# Study questions: a minibinder against 6-phosphogluconolactonase

The target is 6-phosphogluconolactonase from Sphaerochaeta sp., possibly one domain of it. The surface the binder covers is mostly strand: greasy side chains, an exposed strand whose backbone can pair with a partner, and polar loops at the margins. The binder is a 68-residue minibinder with two helices and three strands. Every structure here is a computer model, and every verdict on binding is a prediction drawn from such models, not a laboratory measurement.

Target sequence: MVLCCFEDTLFVAAELSSEVLVYRLDEEKPRLIQCISTLPRDFHGENTVADIHINKEHRQLYVSNRGHDSIAIFAINRPSSTLHLIAHTKTEKEPRNFTFSPDGSYILVANGSSNSICVHRIAARTGIPRPYSNRLRIEQPVCLTFL

Starting binder sequence: MNFDVVEDLLKEGKVLLYKFDGKKPHYVSEIKSKEELKKKVKEYDKKLIKEGKPSYDDNGYYLVVEKR

Modelled complex:
């Protein structure tokens, strides 16, 4: 299970159900305010969620789907901190891990069964990653982290 | 820089160091310890300066873990 926090809100990736659970942390105990799928309505295949990150500049949550093979992008609504789905960016098979470049202009995706790291430019206006511009062959990549 | 992360990553697999130049990843070295990471970053920064490349305070270094 993967999780992150933003503005008194906890986002929890439910790996096996392919959902994000949204909790407000502004009271004594966490309060569940939303449960939202990471998948398009017309997708019916096997899927697990692997990684979750917030891009604070765009106020967006990014979630990797292993099966659908995509990054799901959600906008974080004001003031509720609920999510709405904006887009899916296609990845190669099994996007296990991803990270943002330090300046936020790129997302690097580790695709486990594809033995690749793909570099996607993020569209500055929308926060939506474009199709990859560079591909690096790495055997079974499981983690990426900038120093 | 968070060089301390190396020890945890080495438990998961083979650790590779790359430098991202804003467009492309560039392979630097395999890393087997925190001390080696510090050394390789310094060496690669010197190489980039010698070649007239961007300042070494560009924080484009990243680690990739290959599963064993």
């Amino acid at each position: 299970m993967v999780l992150c926090c933003f503005e008194d809100t906890l986002f929890v990736a439910a790996e096996l159900s392919s959902e994000v659970l949204v909790y407000r942390l502004d009271e004594e105990k966490p309060r569940l305010i939303q449960c939202i799928s990471t998948l398009p309505r017309d997708f019916h295949g096997e899927n697990t969620v692997a990684d979750i990150h917030i891009n604070k500049e765009h106020r967006q949550l990014y979630v990797s789907n292993r099966g659908h093979d995509s990054i799901a992008i959600f906008a974080i609504n004001r003031p509720s901190s609920t999510l709405h789905l904006i887009a899916h960016t296609k990845t190669e098979k099994e996007p296990r891990n991803f990270t943002f470049s330090p300046d936020g202009s790129y997302i690097l995706v580790a695709n486990g069964s594809s033995n690749s790291i793909c570099v996607h430019r993020i569209a500055a206006r929308t926060g939506i990653p474009r199709p990859y511009s560079n591909r690096l062959r790495i055997e079974q990549p499981v983690c990426l982290t900038f120093l | 820089m968070n060089f301390d992360v190396v020890e945890d990553l080495l438990k998961e697999g083979k650790v590779l160091l790359y430098k991202f130049d804003g467009k492309k990843p560039h392979y630097v070295s395999e890393i087997k310890s925190k001390e080696e990471l510090k050394k390789k970053v310094k060496e690669y920064d010197k190489k980039l300066i010698k070649e007239g490349k961007p300042s070494y305070d560009d924080n484009g270094y990243y680690l990739v873990v290959e599963k064993r």

In the starting model, the binder's third strand lies along target residues Val142 to Leu147. Binder Tyr61, Leu63 and Val65 pair with that stretch backbone to backbone, while Tyr62 and Val64 face target residues such as Leu108, Ile117 and Leu144. Binder Tyr18, Phe20 and Pro25 cover more of the greasy surface, including Val119 and Leu136. The starting binder is the first template; a candidate predicted to bind better replaces it.

1. Would it be possible to predict how binding shifts, if at all, in a candidate with aspartate in place of Glu12, alanine in place of Tyr18, lysine in place of Leu63 and isoleucine in place of Val65?
Result: It is predicted to shift downward, and the template stays. In the template, Tyr18 rests on target Leu136 and Ile138, Leu63 pairs with Thr145 and covers Leu147, and Val65 pairs with Val142 and Cys143. The candidate's model settles on no reliable binding position, so its new contacts cannot be read. Lysine's charge may suit greasy Leu147 poorly, but the four mutations are not separated.

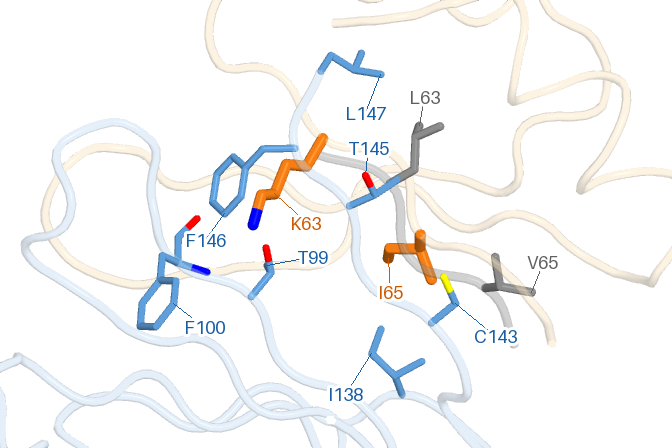
Lysine in place of Leu63 and isoleucine in place of Val65, laid onto the earlier pose near target Cys143, Thr145 and Leu147, with old side chains gray, new ones orange and target residues blue. The close-ups each come from a single predicted structure, whose polar contacts are dashed; the text goes by what most predictions agree on, which may be fewer bonds.

2. Is the candidate with phenylalanine in place of both Leu9 and Leu16, isoleucine in place of Leu17 and methionine in place of Leu63 predicted to be a stronger binder?
Result: No, it is predicted to bind about as well, and the template stays. Phe9 now rests firmly on target Cys143 and Thr145, and Phe16 on Ile138, where the leucines made only slight contact. Met63 keeps both the backbone pairing with Thr145 and the cover over Leu147. Elsewhere Asn2 gains Leu147, Tyr18 loses Ile138 and Val64 loses Leu144. These gains and losses may simply offset each other.

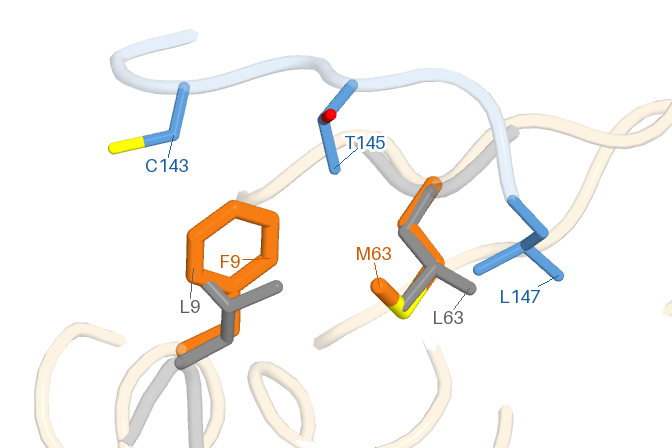
Methionine in place of Leu63 and phenylalanine in place of Leu9, with target Cys143, Thr145 and Leu147.

3. Predict the outcome of leucine in place of Asn59 on complex formation with the target.
Result: Complex formation is predicted to be unaffected, and the template stays. Asn59, at the start of the third strand, lightly brushes target Pro102, Phe146 and Leu147. Leu59 instead lies against Asp103 and Tyr106. A greasy side chain may gain from the tyrosine but has little to offer the charged aspartate, which would fit a neutral result.

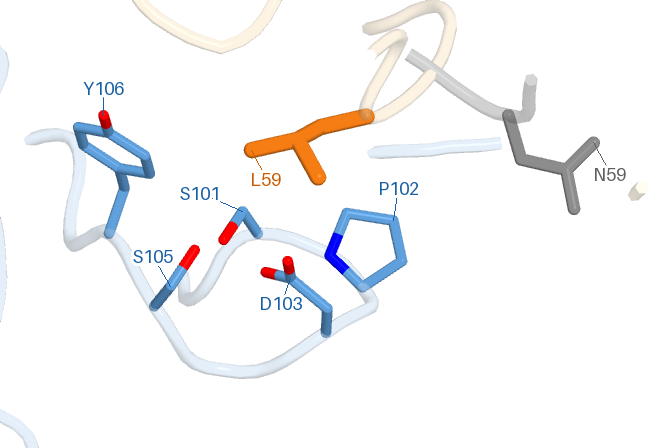
Leucine in place of Asn59, with the old binder laid onto the new pose and target Ser101, Pro102, Asp103, Ser105 and Tyr106 drawn.

4. State how tryptophan in place of Phe3 is predicted to alter the interaction between the binder and the target.
Result: It is predicted to leave the interaction unaltered, and the template stays. Phe3, on the first helix, rests against target Leu147; the larger Trp3 makes only glancing contact with it. The contacts alone would suggest a small loss, so they do not explain the level result. Perhaps this contact at the edge carries little weight.

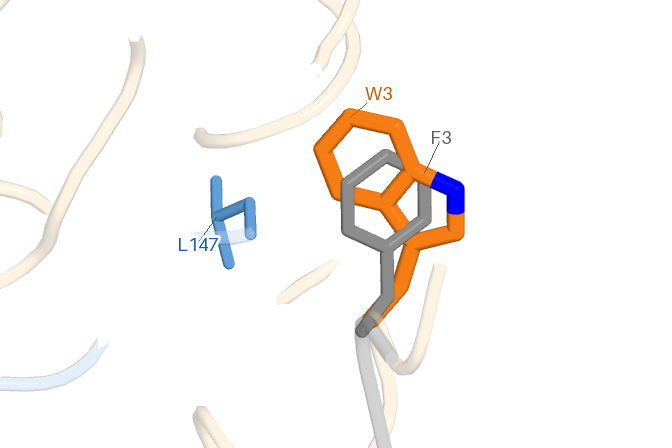
Tryptophan in place of Phe3, with target Leu147.

5. Suppose phenylalanine in place of Leu16, glycine in place of Lys23, leucine in place of Val41 and histidine in place of Tyr61 were present. Would this candidate be predicted to become a poorer binder of the target?
Result: No, about as good as before, and the template stays. Gly23 keeps the hydrogen bond to target Asn134, which comes from the binder's backbone and so does not need lysine's side chain. His61 keeps its backbone pairing with Leu147 but no longer covers that residue. Phe16 loses a slight touch on Ile138, Leu41 still grazes Leu147, and Phe20 gains Leu108. The kept backbone bonds may help explain the tolerance.

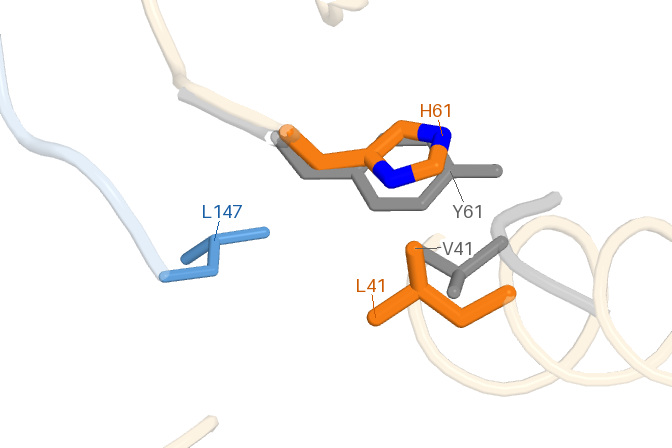
Histidine in place of Tyr61 and leucine in place of Val41, with target Leu147.

6. Is the pair phenylalanine in place of Tyr62 and isoleucine in place of Val64 likely to make the binder stickier toward the target?
Result: Yes, predicted to be much stickier, and both mutations enter the template. Phe62 still covers target Leu108 and Phe146 but gives up Leu144. Ile64 touches the same three residues as Val64: Ile117, Ile138 and Leu144. So small a change in contacts does not explain so large a gain. Losing tyrosine's polar hydroxyl in greasy surroundings may contribute, but the two mutations are not separated.

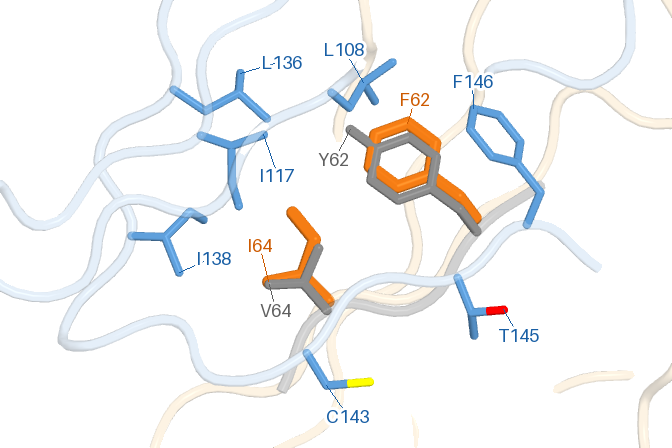
Isoleucine in place of Val64 and phenylalanine in place of Tyr62, with target Leu108, Ile117, Leu136, Ile138, Cys143, Thr145 and Phe146.

7. How, if at all, is binding predicted to shift with phenylalanine in place of Lys19?
Result: It is predicted to shift upward, and Phe19 joins the template. Neither Lys19 nor Phe19, on the first strand, has a steady contact with the target. Elsewhere, binder Asp58 moves against target Asp103, bringing two negative charges close, while Gly22 loses a backbone hydrogen bond to Tyr106 and Asn59 loses Pro102. None of this accounts for the improvement, so the contacts leave it unexplained.

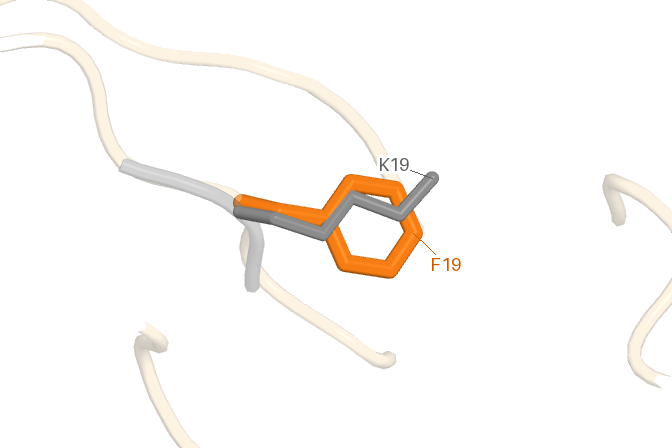
Phenylalanine in place of Lys19, with no target residue close enough to be drawn.

8. Is the candidate with tryptophan in place of Pro25 and methionine in place of Glu66 predicted to be a stronger binder?
Result: No, it is predicted to be a much weaker binder, and the template stays. The whole binder shifts on the target. Trp25 covers Leu108, Ile117, Val119 and Leu136 and hydrogen-bonds to Asn134, more than Pro25 reached. Met66 pairs with Val142 and Cys143, losing the bond from Glu66's side chain to the backbone of Glu139. Phe20 gives up Ser101, Tyr106 and Phe146, while Lys23 and Tyr61 gain contacts. Tryptophan's bulk may force the shift, though the pair is not separated.

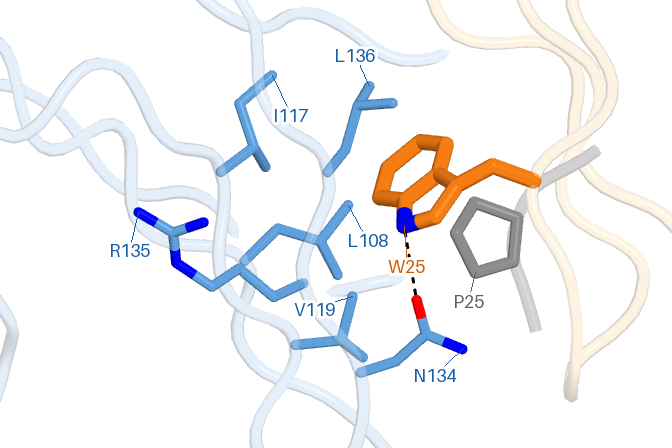
Tryptophan in place of Pro25, with target Leu108, Ile117, Val119, Asn134, Arg135 and Leu136.

9. Predict the outcome on complex formation of alanine in place of Gly22, leucine in place of Phe62, valine in place of Ile64 and glutamine in place of Glu66.
Result: Complex formation is predicted to be favoured, and all four mutations enter the template, with position 64 returning to its original valine. Ala22 gains a backbone hydrogen bond to target Tyr106. Leu62 covers Thr145 and Phe146 but leaves Leu108 and Leu144, while Val64 adds Leu144 and Phe20 adds Leu108. Gln66 keeps its side-chain bond to the backbone of Glu139. Pro25 loses Asn134 and Lys67 loses Val142. Removing a negative charge beside Glu139 may help, but no mutation can be credited alone.

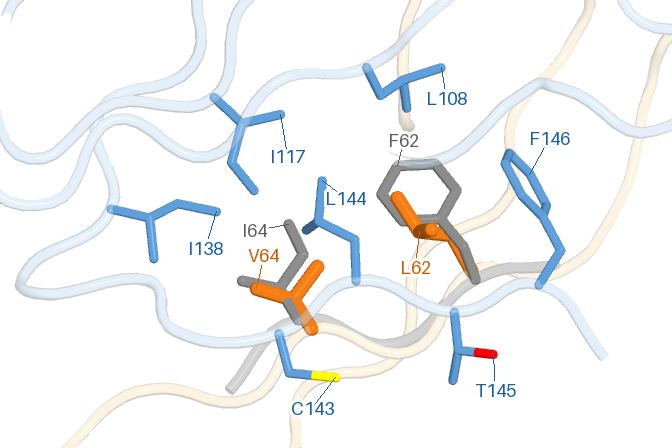
Valine in place of Ile64 and leucine in place of Phe62, with target Leu108, Ile117, Ile138, Cys143, Leu144, Thr145 and Phe146.

10. State how lysine in place of Asn2 is predicted to alter the interaction between the binder and the target.
Result: It is predicted to leave the interaction unaltered, and the template stays. Asn2, near the binder's start, only grazes target Leu147. Lys2 lies more fully against it, but neighbouring Met1 loses its own contact with the same residue. One contact replacing another may explain the level result.

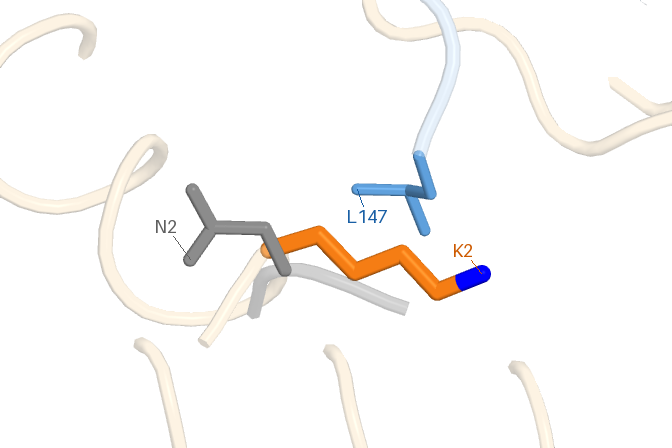
Lysine in place of Asn2, with target Leu147.

11. Suppose arginine in place of Tyr61 were present. Would this candidate be predicted to become a poorer binder of the target?
Result: Yes, a poorer one, and the template stays. Arg61 keeps both the backbone pairing with target Leu147 and the contact over it. Nearby, Asp58 loses its hydrogen bonds to Ser101 and the backbone of Asp103, while Ala22 gains a bond to Asn134 and Leu62 gains Leu108. A charged side chain may simply suit Leu147 less well than an aromatic one.

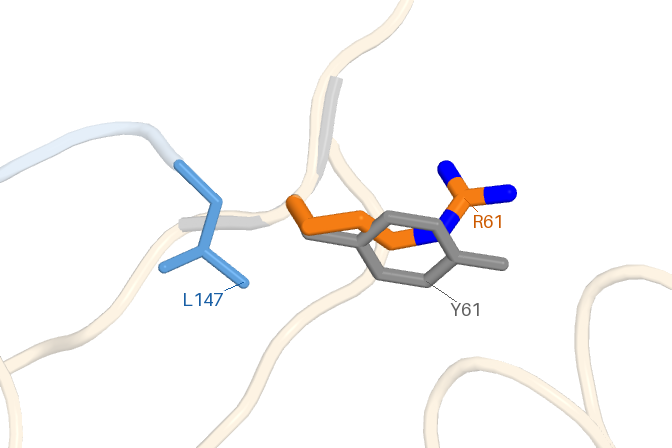
Arginine in place of Tyr61, with target Leu147.

12. Is the pair serine in place of Leu63 and glycine in place of Val65 likely to make the binder stickier toward the target?
Result: No, predicted to be far less sticky, and the template stays. The binder shifts. Leu63's pairing with target Thr145 and its cover over Leu147 give way to one hydrogen bond from Ser63 to the backbone of Arg137. Gly65 makes only faint contact around Leu136, losing Val65's pairing with Val142 and Cys143. Asp58 also loses its hydrogen bonds. Serine and glycine offer little greasy surface, a likely joint cause.

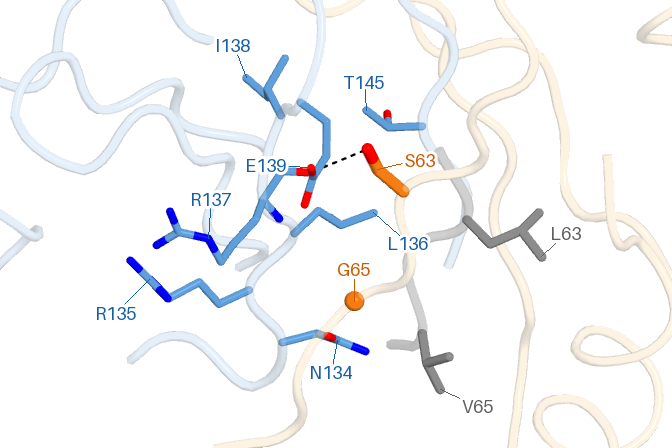
Serine in place of Leu63 and glycine in place of Val65, with the old binder laid onto the new pose and target Asn134 to Glu139 and Thr145 drawn.

13. How, if at all, is binding predicted to shift with methionine in place of Lys23 and histidine in place of Asp58?
Result: It is not predicted to shift, and the template stays. Met23 gains a backbone hydrogen bond to target Asn134. Asp58 had bonded to Ser101 and to the backbone of Asp103, despite sitting close to that residue's like charge; His58 keeps a single hydrogen bond, to Asp103. Relief from the like charges may offset the lost bonding.

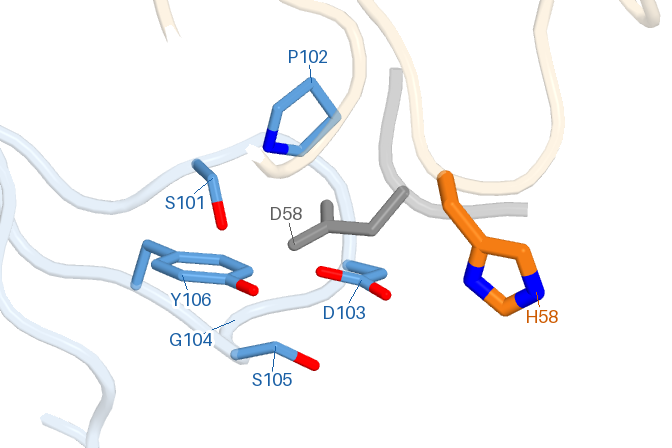
Histidine in place of Asp58, with target Ser101, Pro102, Asp103, Gly104, Ser105 and Tyr106.

14. Is the candidate with leucine in place of Phe3, alanine in place of Asp58, lysine in place of Leu62 and isoleucine in place of Leu63 predicted to be a stronger binder?
Result: No, it is predicted to be a much weaker binder, and the template stays. The model finds no dependable placement, so only the old contacts can be discussed: Phe3 on target Leu147, Asp58 at Ser101 and Asp103, Leu62 on Thr145 and Phe146, and Leu63 on Thr145 and Leu147. Lysine's charge beside Phe146 is a plausible problem, but the four mutations are not separated.

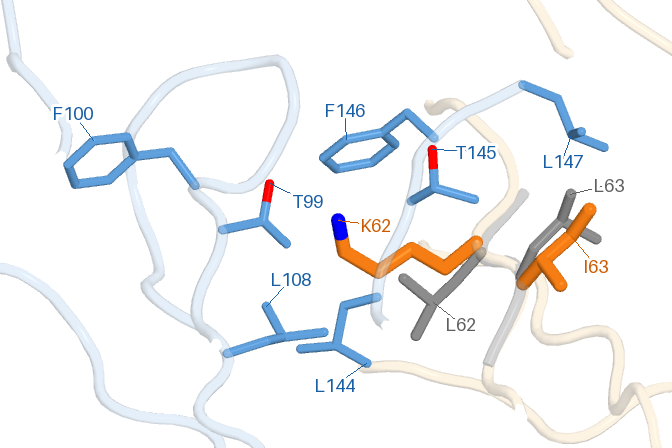
Lysine in place of Leu62 and isoleucine in place of Leu63, with target Thr99, Phe100, Leu108, Leu144, Thr145, Phe146 and Leu147.

15. Predict the outcome of tryptophan in place of Leu63 on complex formation with the target.
Result: Complex formation is predicted to be strongly disfavoured, and the template stays. Leu63 pairs with target Thr145 and lies against Thr145 and Leu147. With Trp63 the model gives no trustworthy binding position. This mutation stands alone, so the loss belongs to it; the side chain may be too large for the space leucine fills.

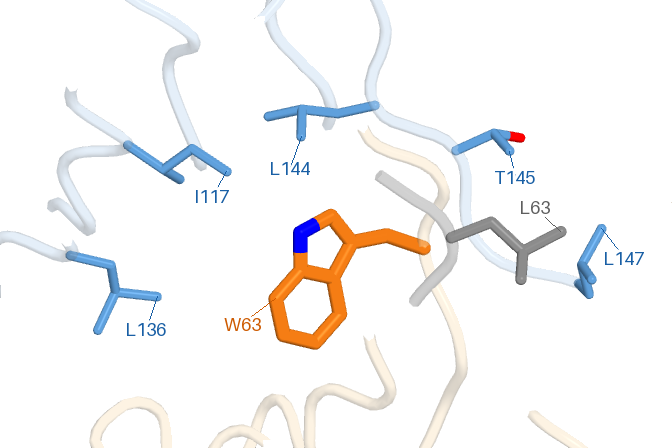
Tryptophan in place of Leu63, with target Ile117, Leu136, Leu144, Thr145 and Leu147.

16. State how alanine in place of Tyr18 together with tyrosine in place of Leu62 is predicted to alter the interaction between the binder and the target.
Result: The pair is predicted to leave the interaction unaltered, and the template stays. The binder shifts: Tyr62 now pairs with and covers target Leu147, as Tyr61 did, and Tyr61 reaches Pro102. Ala18 barely meets Leu136, and Asp58 loses its hydrogen bonds to Ser101 and Asp103. Val5 gains Thr145 and Leu16 gains Ile138. The new greasy contacts may make up for those lost.

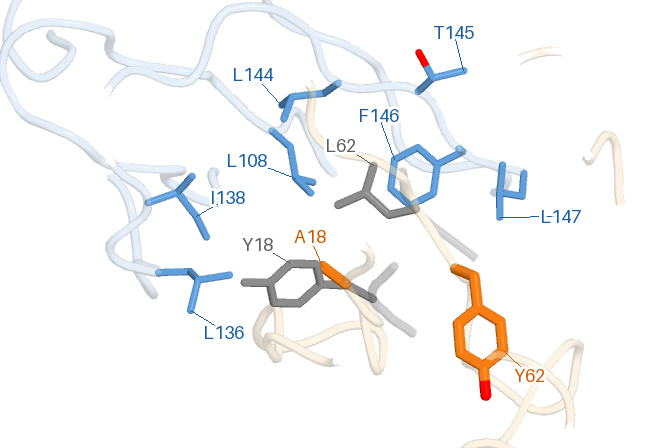
Tyrosine in place of Leu62 and alanine in place of Tyr18, with target Leu108, Leu136, Ile138, Leu144, Thr145, Phe146 and Leu147.

The best design overall is the template set by candidate 9. It differs from the starting binder by Phe19, Ala22, Leu62 and Gln66, and is predicted to bind far better.

Final binder sequence: MNFDVVEDLLKEGKVLLYFFDAKKPHYVSEIKSKEELKKKVKEYDKKLIKEGKPSYDDNGYLLVVQKR

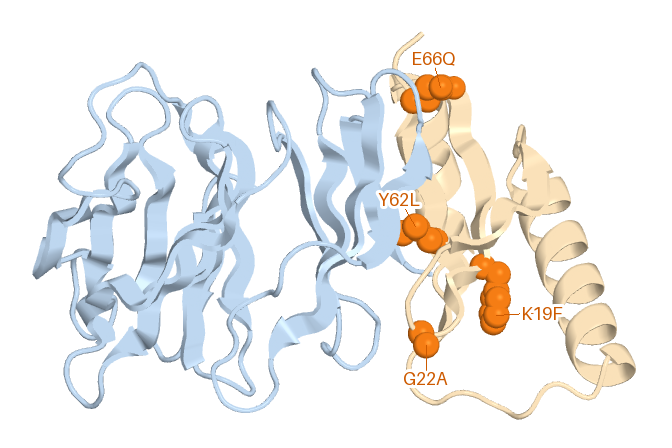
The whole final complex, target pale blue and binder pale orange, with the side chains that differ from the start as orange spheres.

What does this target want from a binder? The predictions favor a third strand that pairs with target Val142 to Leu147 and carries mostly greasy side chains. Position 63 is the most demanding: leucine serves well and methionine is tolerated in a group, while tryptophan alone is strongly disfavoured, and lysine, serine and isoleucine appear only in losing groups. Valine is the safe choice at 65, since isoleucine and glycine were tried only in losing groups. At 64, valine and isoleucine both occur in improved designs.

At position 62, phenylalanine and leucine both belong to improved groups; tyrosine is tolerated in a shifted pose, and lysine is best avoided. Position 61 favors tyrosine over arginine, with histidine tolerated in a group. Beside target Glu139, glutamine at 66 is a reasonable choice, though its own share of the gain is unknown. Phenylalanine at 19 helps by itself, for reasons the contacts do not show. Keeping proline at 25 is prudent, because tryptophan there came with a large loss. Positions 2, 3 and 59 look forgiving, each having accepted a single mutation with little predicted change.